Designing an Antibody Fv Against a Phosphotransferase IIA Component

A surface that mixes charged side chains, exposed backbone and nonpolar patches poses a chemical problem: a binder must cover the nonpolar parts while replacing the hydrogen bonds that the polar parts make with water. Such a site occurs on the mannose/fructose-specific IIA component of the Loigolactobacillus phosphotransferase system.

Target sequence: MAQYTTIITGHGSFADGIKNTLNLLSIIPDNYKFVNFENGMAEADYKKALAKEVKPGEPTVLFTDIFGGTPFKVCAELAYHNDKVQVVTGCNIGSLMEATYNSYRSLRDYADDLVVISKNFTQRLGAEKVNN

Starting Fv: VH: EVQLQQSGAELVRAGSSVKMSCKASGYSFTIGRMNWVKQRPGQGLEWIGYINTLLVYTKYNEKFKGKTTLTVDKSSSTAYMQLRSLTSEDSAVYFCARDVRPKNYVFLLYWGQGTTLTVSS VL: DIQMTQTTSSLSASLGDRVTISCRASQDGVEDLNWYQQKPDGTVSLLIYYTSNLASGVPSRFSGSGSGTDYSLTISNLEQEDIATYFCQQKHKSYRTFGGGTKLEIK

A model of the two together, with the target as the first chain:
């Protein structure tokens, strides 16, 4: 298990895609959960499915694909007035694979570090200037 | 059996560079992070940094930024540490040690035997 | 920047004794506190992880405790093989800090 429960969620098969990639590259902690916002799924049904994985009193990160999308909105509603839930957007798979080896003093520290690591892993590689 | 086999002792001149190795066996090299630890003669342990062997992502103790470069060769399951601009302060035993996360905990379970570096004038 | 202090650098005890080695953090909230044993030949091995969990193969005469800023390693019924230097170590995020070590000798 990881230090904190982490629920990966997003549009369509996003969460399943992350799950399949993690299975290929590492060992998935038992307290990583994966919830799809399927095409055609009602928002209320999605909220119910996502809320089922958020256990009362258990510190949890909701790790979601897009800031401002429906999965994010539902995650934000679940985090409202709940200091046991944090929301992280922009899902960088490398942040999960790196942070799993770190130690945190709080759920907020974990969520903040996922953002920091994600920013560090977002890079551009391109041709260097042609020297003349 | 998990093993970390480090390269042999080095005797090098001040001002030069050295690159030492840590060859891993008995596990999937890209699972975990390879840490490096310094121990001066008669002294305690000092954490240098690590490299995530899958992501090729490094973190350094601030004291060792600019002194140290960590790299990996995935095809040979080998981690490397290069030390540059050597001084007598760099004379030490250097260990590699692997992070593991069996359950809810992460710790340095597997240690190499150490590489002794002696920096001469 | 959490510093780990082991105020006792050297400790002498007799076989069969109970010894306690102390480790103090510069600030609260250290829950990832580990203990490592370095034998006289230089070999380093994990002894205790996350304050009180014994690593595989470690004798039950070793125990760890502590919280906040104060941590300790206790060896009950000291044996000859326990001659070593003991280091505490904390981790926060990705950064590790070792204590200065406590060298244990048998009288």
């Amino acid at each position: 298990m990881a230090q904190y429960t982490t629920i990966i969620t997003g549009h369509g098969s996003f969460a399943d895609g992350i799950k399949n990639t993690l299975n290929l590259l590492s060992i998935i902690p038992d307290n990583y959960k994966f919830v799809n916002f399927e095409n055609g799924m009602a928002e209320a049904d999605y909220k119910k499915a996502l809320a089922k994985e958020v256990k009362p009193g258990e510190p949890t990160v909701l790790f979601t694909d897009i800031f401002g999308g429906t999965p994010f909105k539902v995650c934000a509603e679940l985090a409202y007035h709940n200091d046991k839930v944090q929301v992280v957007t922009g899902c960088n798979i490398g942040s999960l694979m790196e942070a799993t080896y770190n130690s945190y003093r709080s759920l907020r520290d974990y969520a903040d570090d996922l953002v920091v690591i994600s920013k560090n892993f977002t890079q551009r590689l391109g041709a260097e200037k042609v020297n003349n | 059996e998990v093993q970390l086999q480090q390269s042999g002792a080095e005797l090098v001149r001040a001002g030069s560079s050295v690159k030492m190795s840590c060859k891993a066996s008995g596990y999937s090299f890209t699972i975990g992070r390879m840490n490096w630890v310094k121990q001066r003669p008669g002294q305690g342990l000092e954490w240098i940094g690590y490299i995530n062997t899958l992501l090729v992502y490094t973190k350094y103790n601030e004291k060792f930024k600019g002194k140290t470069t960590l790299t990996v060769d995935k095809s040979s399951s080998t981690a490397y540490m290069q030390l540059r601009s050597l001084t007598s302060e760099d004379s030490a035993v250097y260990f590699c040690a692997r992070d593991v996360r069996p359950k809810n905990y992460v710790f340095l379970l597997y240690w190499g035997q150490g590489t002794t570096l002696t920096v001469s004038s | 920047d959490i510093q780990m202090t082991q105020t006792t650098s050297s400790l002498s005890a007799s076989l069969g004794d109970r010894v306690t080695i102390s480790c103090r953090a510069s600030q609260d909230g250290v829950e990832d506190l580990n203990w490592y044993q370095q034998k006289p030949d230089g070999t380093v091995s994990l002894l205790i992880y996350y304050t009180s969990n014994l690593a595989s193969g470690v004798p039950s005469r070793f125990s760890g405790s502590g919280s906040g800023t104060d941590y300790s390693l206790t060896i009950s019924n000291l044996e000859q093989e326990d001659i070593a230097t003991y280091f505490c170590q904390q981790k926060h995020k990705s950064y590790r800090t070792f204590g200065g070590g406590t060298k244990l000798e048998i009288k």

All structures and binding effects described here are computed, and none is measured. The prefixes H: and L: mark the antibody's heavy and light chains, and unprefixed residues belong to the target. Numbering runs sequentially along each chain and follows no antibody scheme. Each mutant is made from, and compared with, the template, meaning the best design so far.

1. Changing H:arginine 101 to lysine, in CDR-H3, is predicted to be deleterious. Arginine hydrogen-bonds to Thr100 and the Ile27 backbone, whereas lysine rests against Thr100 and bonds only to its backbone. A single amine may bridge the two segments less well than a branched guanidinium, although contacts also shift elsewhere.

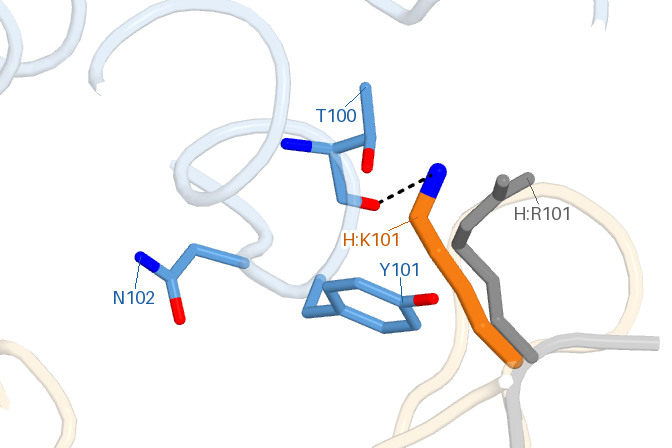
H:arginine 101 (gray, overlaid on the new pose) to lysine (orange), with target residues Thr100, Tyr101 and Asn102 (blue). Throughout, dashed lines are the polar contacts of just the one model drawn; the text follows the consensus of the predictions, so the two can differ.

2. With H:aspartate 99 to glutamate, the Fv is predicted to bind far worse. This CDR-H3 aspartate only grazes Tyr101, yet the mutant cannot be placed reliably on the target. Since the charge is conserved, the extra length may be the difficulty.

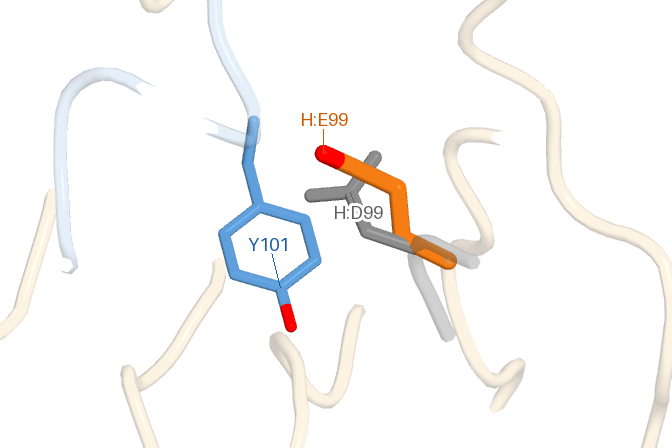
H:aspartate 99 to glutamate, beside target Tyr101.

3. Mutating L:histidine 92 to tyrosine, in CDR-L3, improves the modelled interface. Histidine lies against Arg105 and hydrogen-bonds to it. Tyrosine gives up that bond but keeps the packing, and it also touches and hydrogen-bonds to Asp109. The longer reach of the phenol, a good donor to a carboxylate, probably explains the gain. This mutant becomes the template.

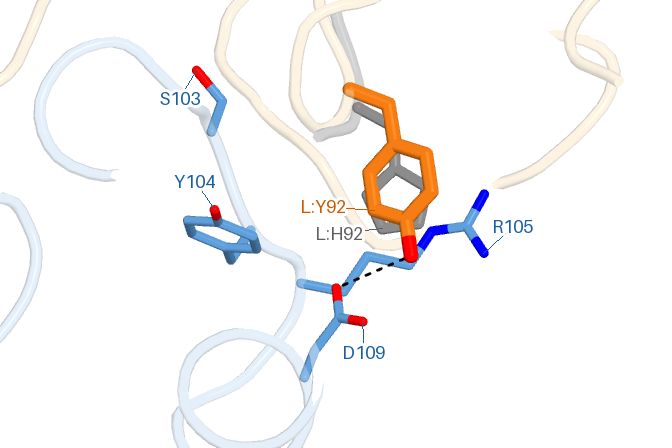
L:histidine 92 to tyrosine, with target Ser103, Tyr104, Arg105 and Asp109.

4. The mutation L:alanine 55 to leucine is predicted to be neutral. Neither side chain makes lasting contact with the target from this CDR-L2 position. Neutral mutations are not carried forward.

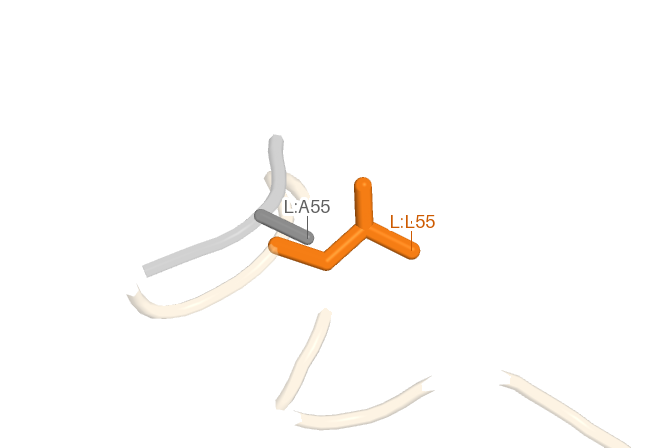
L:alanine 55 to leucine, with no target residue near enough to show.

5. Changing H:tyrosine 105 to leucine leaves predicted binding about the same. The CDR-H3 tyrosine has no persistent partner on the target, and although leucine settles against Gln3, that contact appears to add little.

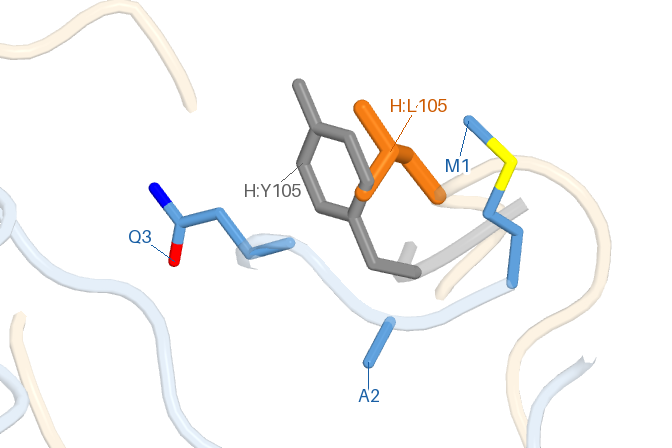
H:tyrosine 105 to leucine, near target Met1, Ala2 and Gln3.

6. The mutation H:tyrosine 105 to phenylalanine is predicted to be harmless. Neither ring engages the target steadily, so removing the hydroxyl sacrifices no lasting bond to it.

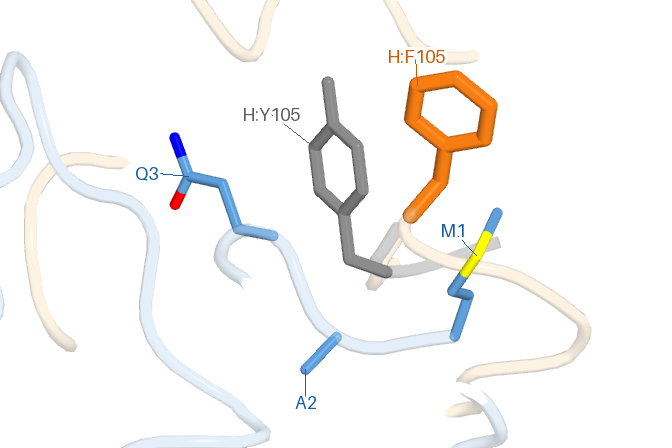
H:tyrosine 105 to phenylalanine, near target Met1, Ala2 and Gln3.

7. With H:arginine 33 to aspartate, in CDR-H1, the modelled interface deteriorates sharply. Arginine forms a salt bridge with Glu98, lies against Tyr101 and hydrogen-bonds to Asn102, while the mutant finds no dependable binding orientation. Aspartate is probably too short for these contacts and likely to repel Glu98.

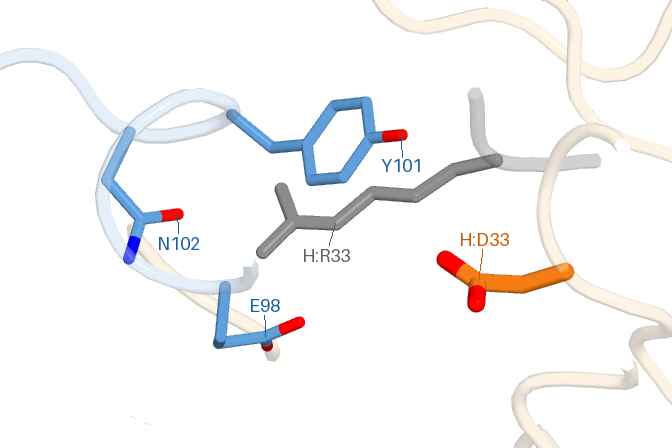
H:arginine 33 to aspartate, with target Glu98, Tyr101 and Asn102.

8. Combining H:phenylalanine 107 to alanine with L:lysine 91 to tryptophan is predicted to be harmful. The CDR-L3 lysine bonds to the Tyr101 backbone and contacts Asn102, but tryptophan merely brushes both. Position H:107, in CDR-H3, holds no steady target contact in either form. A poorly fitting indole or lost support within the antibody could be responsible, and the pair does not separate them.

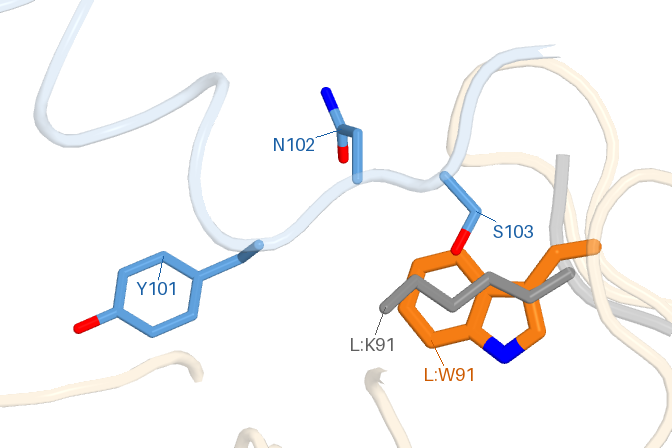
L:lysine 91 to tryptophan, with target Tyr101, Asn102 and Ser103.

9. The mutant carrying L:aspartate 32 to glutamine, in CDR-L1, is predicted to bind much worse. Glutamine still touches Ser103 but loses the hydrogen bond to it, and L:Tyr92 lets go of Asp109. The short carboxylate seems both to suit the serine hydroxyl and to keep the neighbouring loop aligned. New heavy-chain contacts do not compensate.

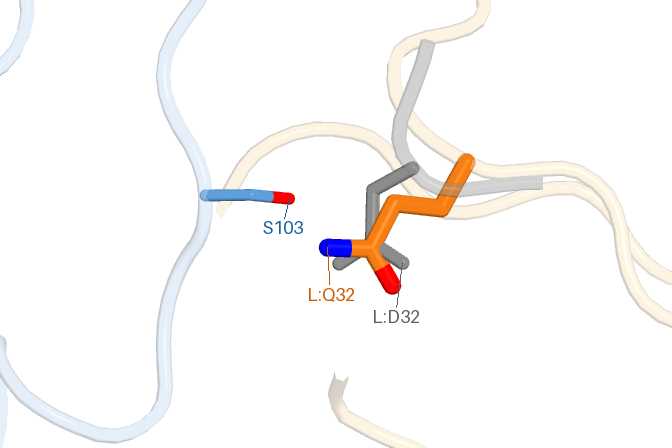
L:aspartate 32 to glutamine, beside target Ser103.

10. Together, H:arginine 101 to lysine and H:tyrosine 105 to leucine are predicted to be neutral. Lysine trades a hydrogen bond to Thr100 for packing against Thr100 and Tyr101, leucine has no stable partner, and H:Asn104 now meets Ala2. The contacts do not clearly explain why lysine is tolerated here but not in mutant 1.

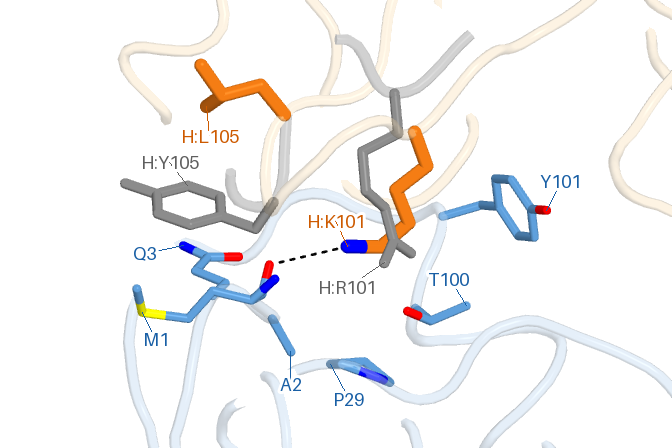
H:arginine 101 to lysine and H:tyrosine 105 to leucine, with target Met1 to Gln3, Pro29, Thr100 and Tyr101.

11. Combining H:threonine 53 to proline with H:phenylalanine 107 to leucine is predicted to be beneficial. Neither position contacts the target steadily before or after, so the contacts offer no explanation. Proline might stiffen CDR-H2, and leucine might ease the packing of CDR-H3, but neither can be credited alone. Both join L:Tyr92 in the template.

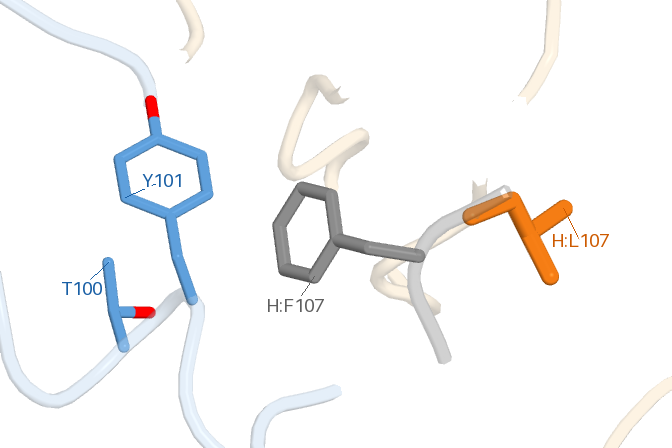
H:phenylalanine 107 to leucine, with target Thr100 and Tyr101.

12. With L:lysine 91 to threonine, the modelled interface is about as good as before. Threonine keeps the packing against Ser103 but loses the bond to the Tyr101 backbone. That bond thus appears dispensable, and its loss alone is unlikely to explain mutant 8.

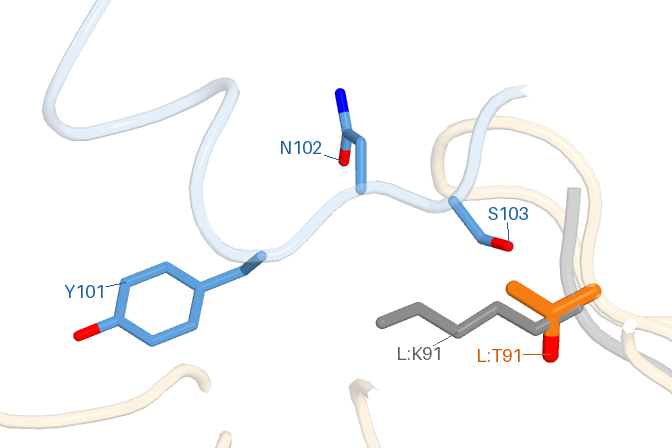
L:lysine 91 to threonine, with target Tyr101, Asn102 and Ser103.

13. The CDR-L3 double mutant, L:lysine 93 to serine and L:serine 94 to glutamine, is predicted to bind worse. L:Ser93 preserves the main-chain bond to Ser103 but loses lysine's salt bridge to Asp113 and its packing along Asn102, Tyr104 and Asp113. At L:94, where serine only skims Asn102, glutamine gains a hydrogen bond to Asp113. This probably cannot replace the long, charged side chain, though neither mutation is tested separately.

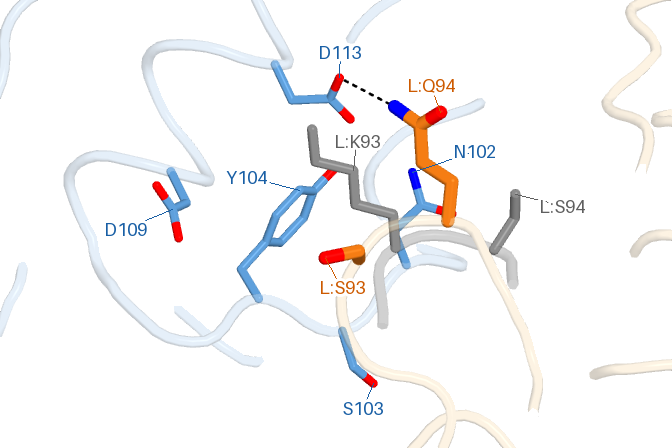
L:lysine 93 to serine and L:serine 94 to glutamine, with target Asn102 to Tyr104, Asp109 and Asp113.

14. Changing H:tyrosine 57 to lysine, in CDR-H2, is predicted to be strongly deleterious. The ring covers both Glu98 and Phe121, whereas lysine touches only Phe121 and forms no salt bridge with Glu98. A broad, flat surface seems to matter more here than complementary charge.

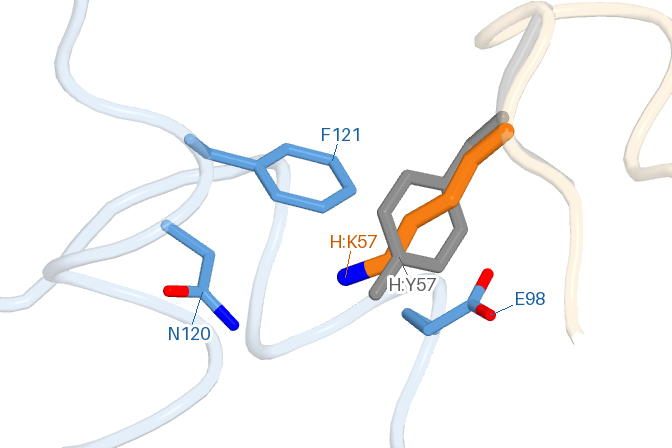
H:tyrosine 57 to lysine, with target Glu98, Asn120 and Phe121.

15. When H:arginine 101 to lysine accompanies H:leucine 108 to isoleucine, the modelled interface deteriorates. Lysine still engages Thr100 and Tyr101 but loses the Ile27 backbone and Pro29, while neither residue at H:108 has a lasting target contact. As in mutant 1, reduced reach is a plausible cause, although mutant 10 suggests that the cost depends on context, and isoleucine may contribute.

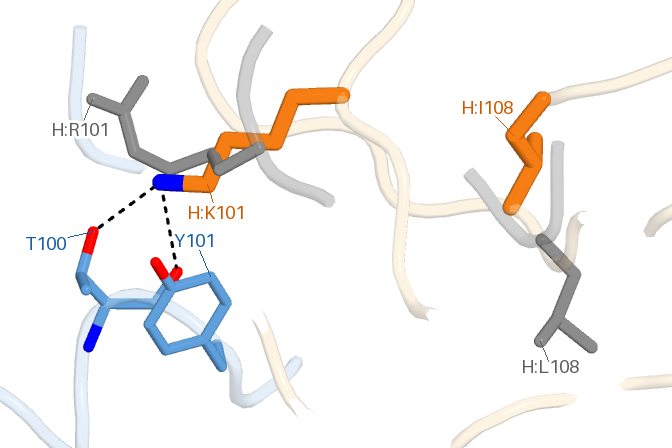
H:arginine 101 to lysine and H:leucine 108 to isoleucine, with the old binder overlaid on the new pose near target Thr100 and Tyr101.

16. Mutating H:aspartate 99 to tryptophan is predicted to be harmful. The indole packs against Tyr101, which aspartate scarcely reaches, but light-chain contacts rearrange: L:Lys91 leaves Tyr101 and Ser103, while L:Arg96 bonds to the Tyr101 backbone and L:Lys93 pairs with Asp109. Taken with mutant 2, this suggests that larger residues disturb the site, although size alone cannot explain why glutamate fares worse.

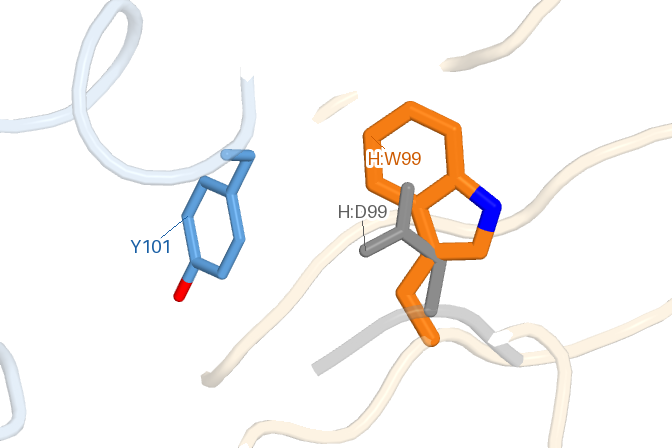
H:aspartate 99 to tryptophan, beside target Tyr101.

The best design is mutant 11, which carries L:histidine 92 to tyrosine, H:threonine 53 to proline and H:phenylalanine 107 to leucine. It is predicted to bind far better than the starting Fv, and its interface is modelled with confidence.

Final Fv: VH: EVQLQQSGAELVRAGSSVKMSCKASGYSFTIGRMNWVKQRPGQGLEWIGYINPLLVYTKYNEKFKGKTTLTVDKSSSTAYMQLRSLTSEDSAVYFCARDVRPKNYVLLLYWGQGTTLTVSS VL: DIQMTQTTSSLSASLGDRVTISCRASQDGVEDLNWYQQKPDGTVSLLIYYTSNLASGVPSRFSGSGSGTDYSLTISNLEQEDIATYFCQQKYKSYRTFGGGTKLEIK

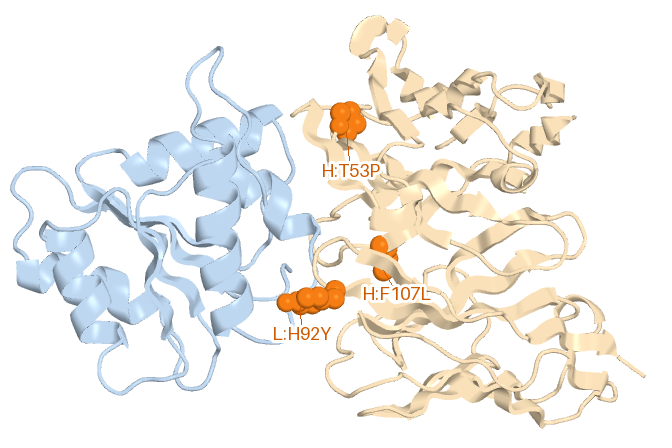
The final complex, with the target pale blue, the binder pale orange and the mutated side chains as orange spheres.

The predictions favor a binder that surrounds Glu98 and follows the adjoining loop through Arg105. On the heavy chain, this calls for a long cation at H:33 and an aromatic ring at H:57, with arginine generally preferred at H:101 to span Ile27 and Thr100. H:Tyr50 and H:Asn52 also bond to Glu98, and H:Leu54 and H:Leu55 cover Leu25, Met97 and Phe121, though these positions remain untested. On the light chain, the predictions favor a short carboxylate at L:32 for Ser103, tyrosine at L:92 for Arg105 and Asp109, and probably lysine at L:93 for Asp113. H:Pro53 and H:Leu107 are favored as a pair, while L:55 and H:105 tolerate the substitutions tried and L:91 accepts threonine. The changes to avoid, by these predictions, are reversing the charge that faces Glu98, enlarging H:Asp99, and replacing side chains that span several target residues with ones that reach fewer.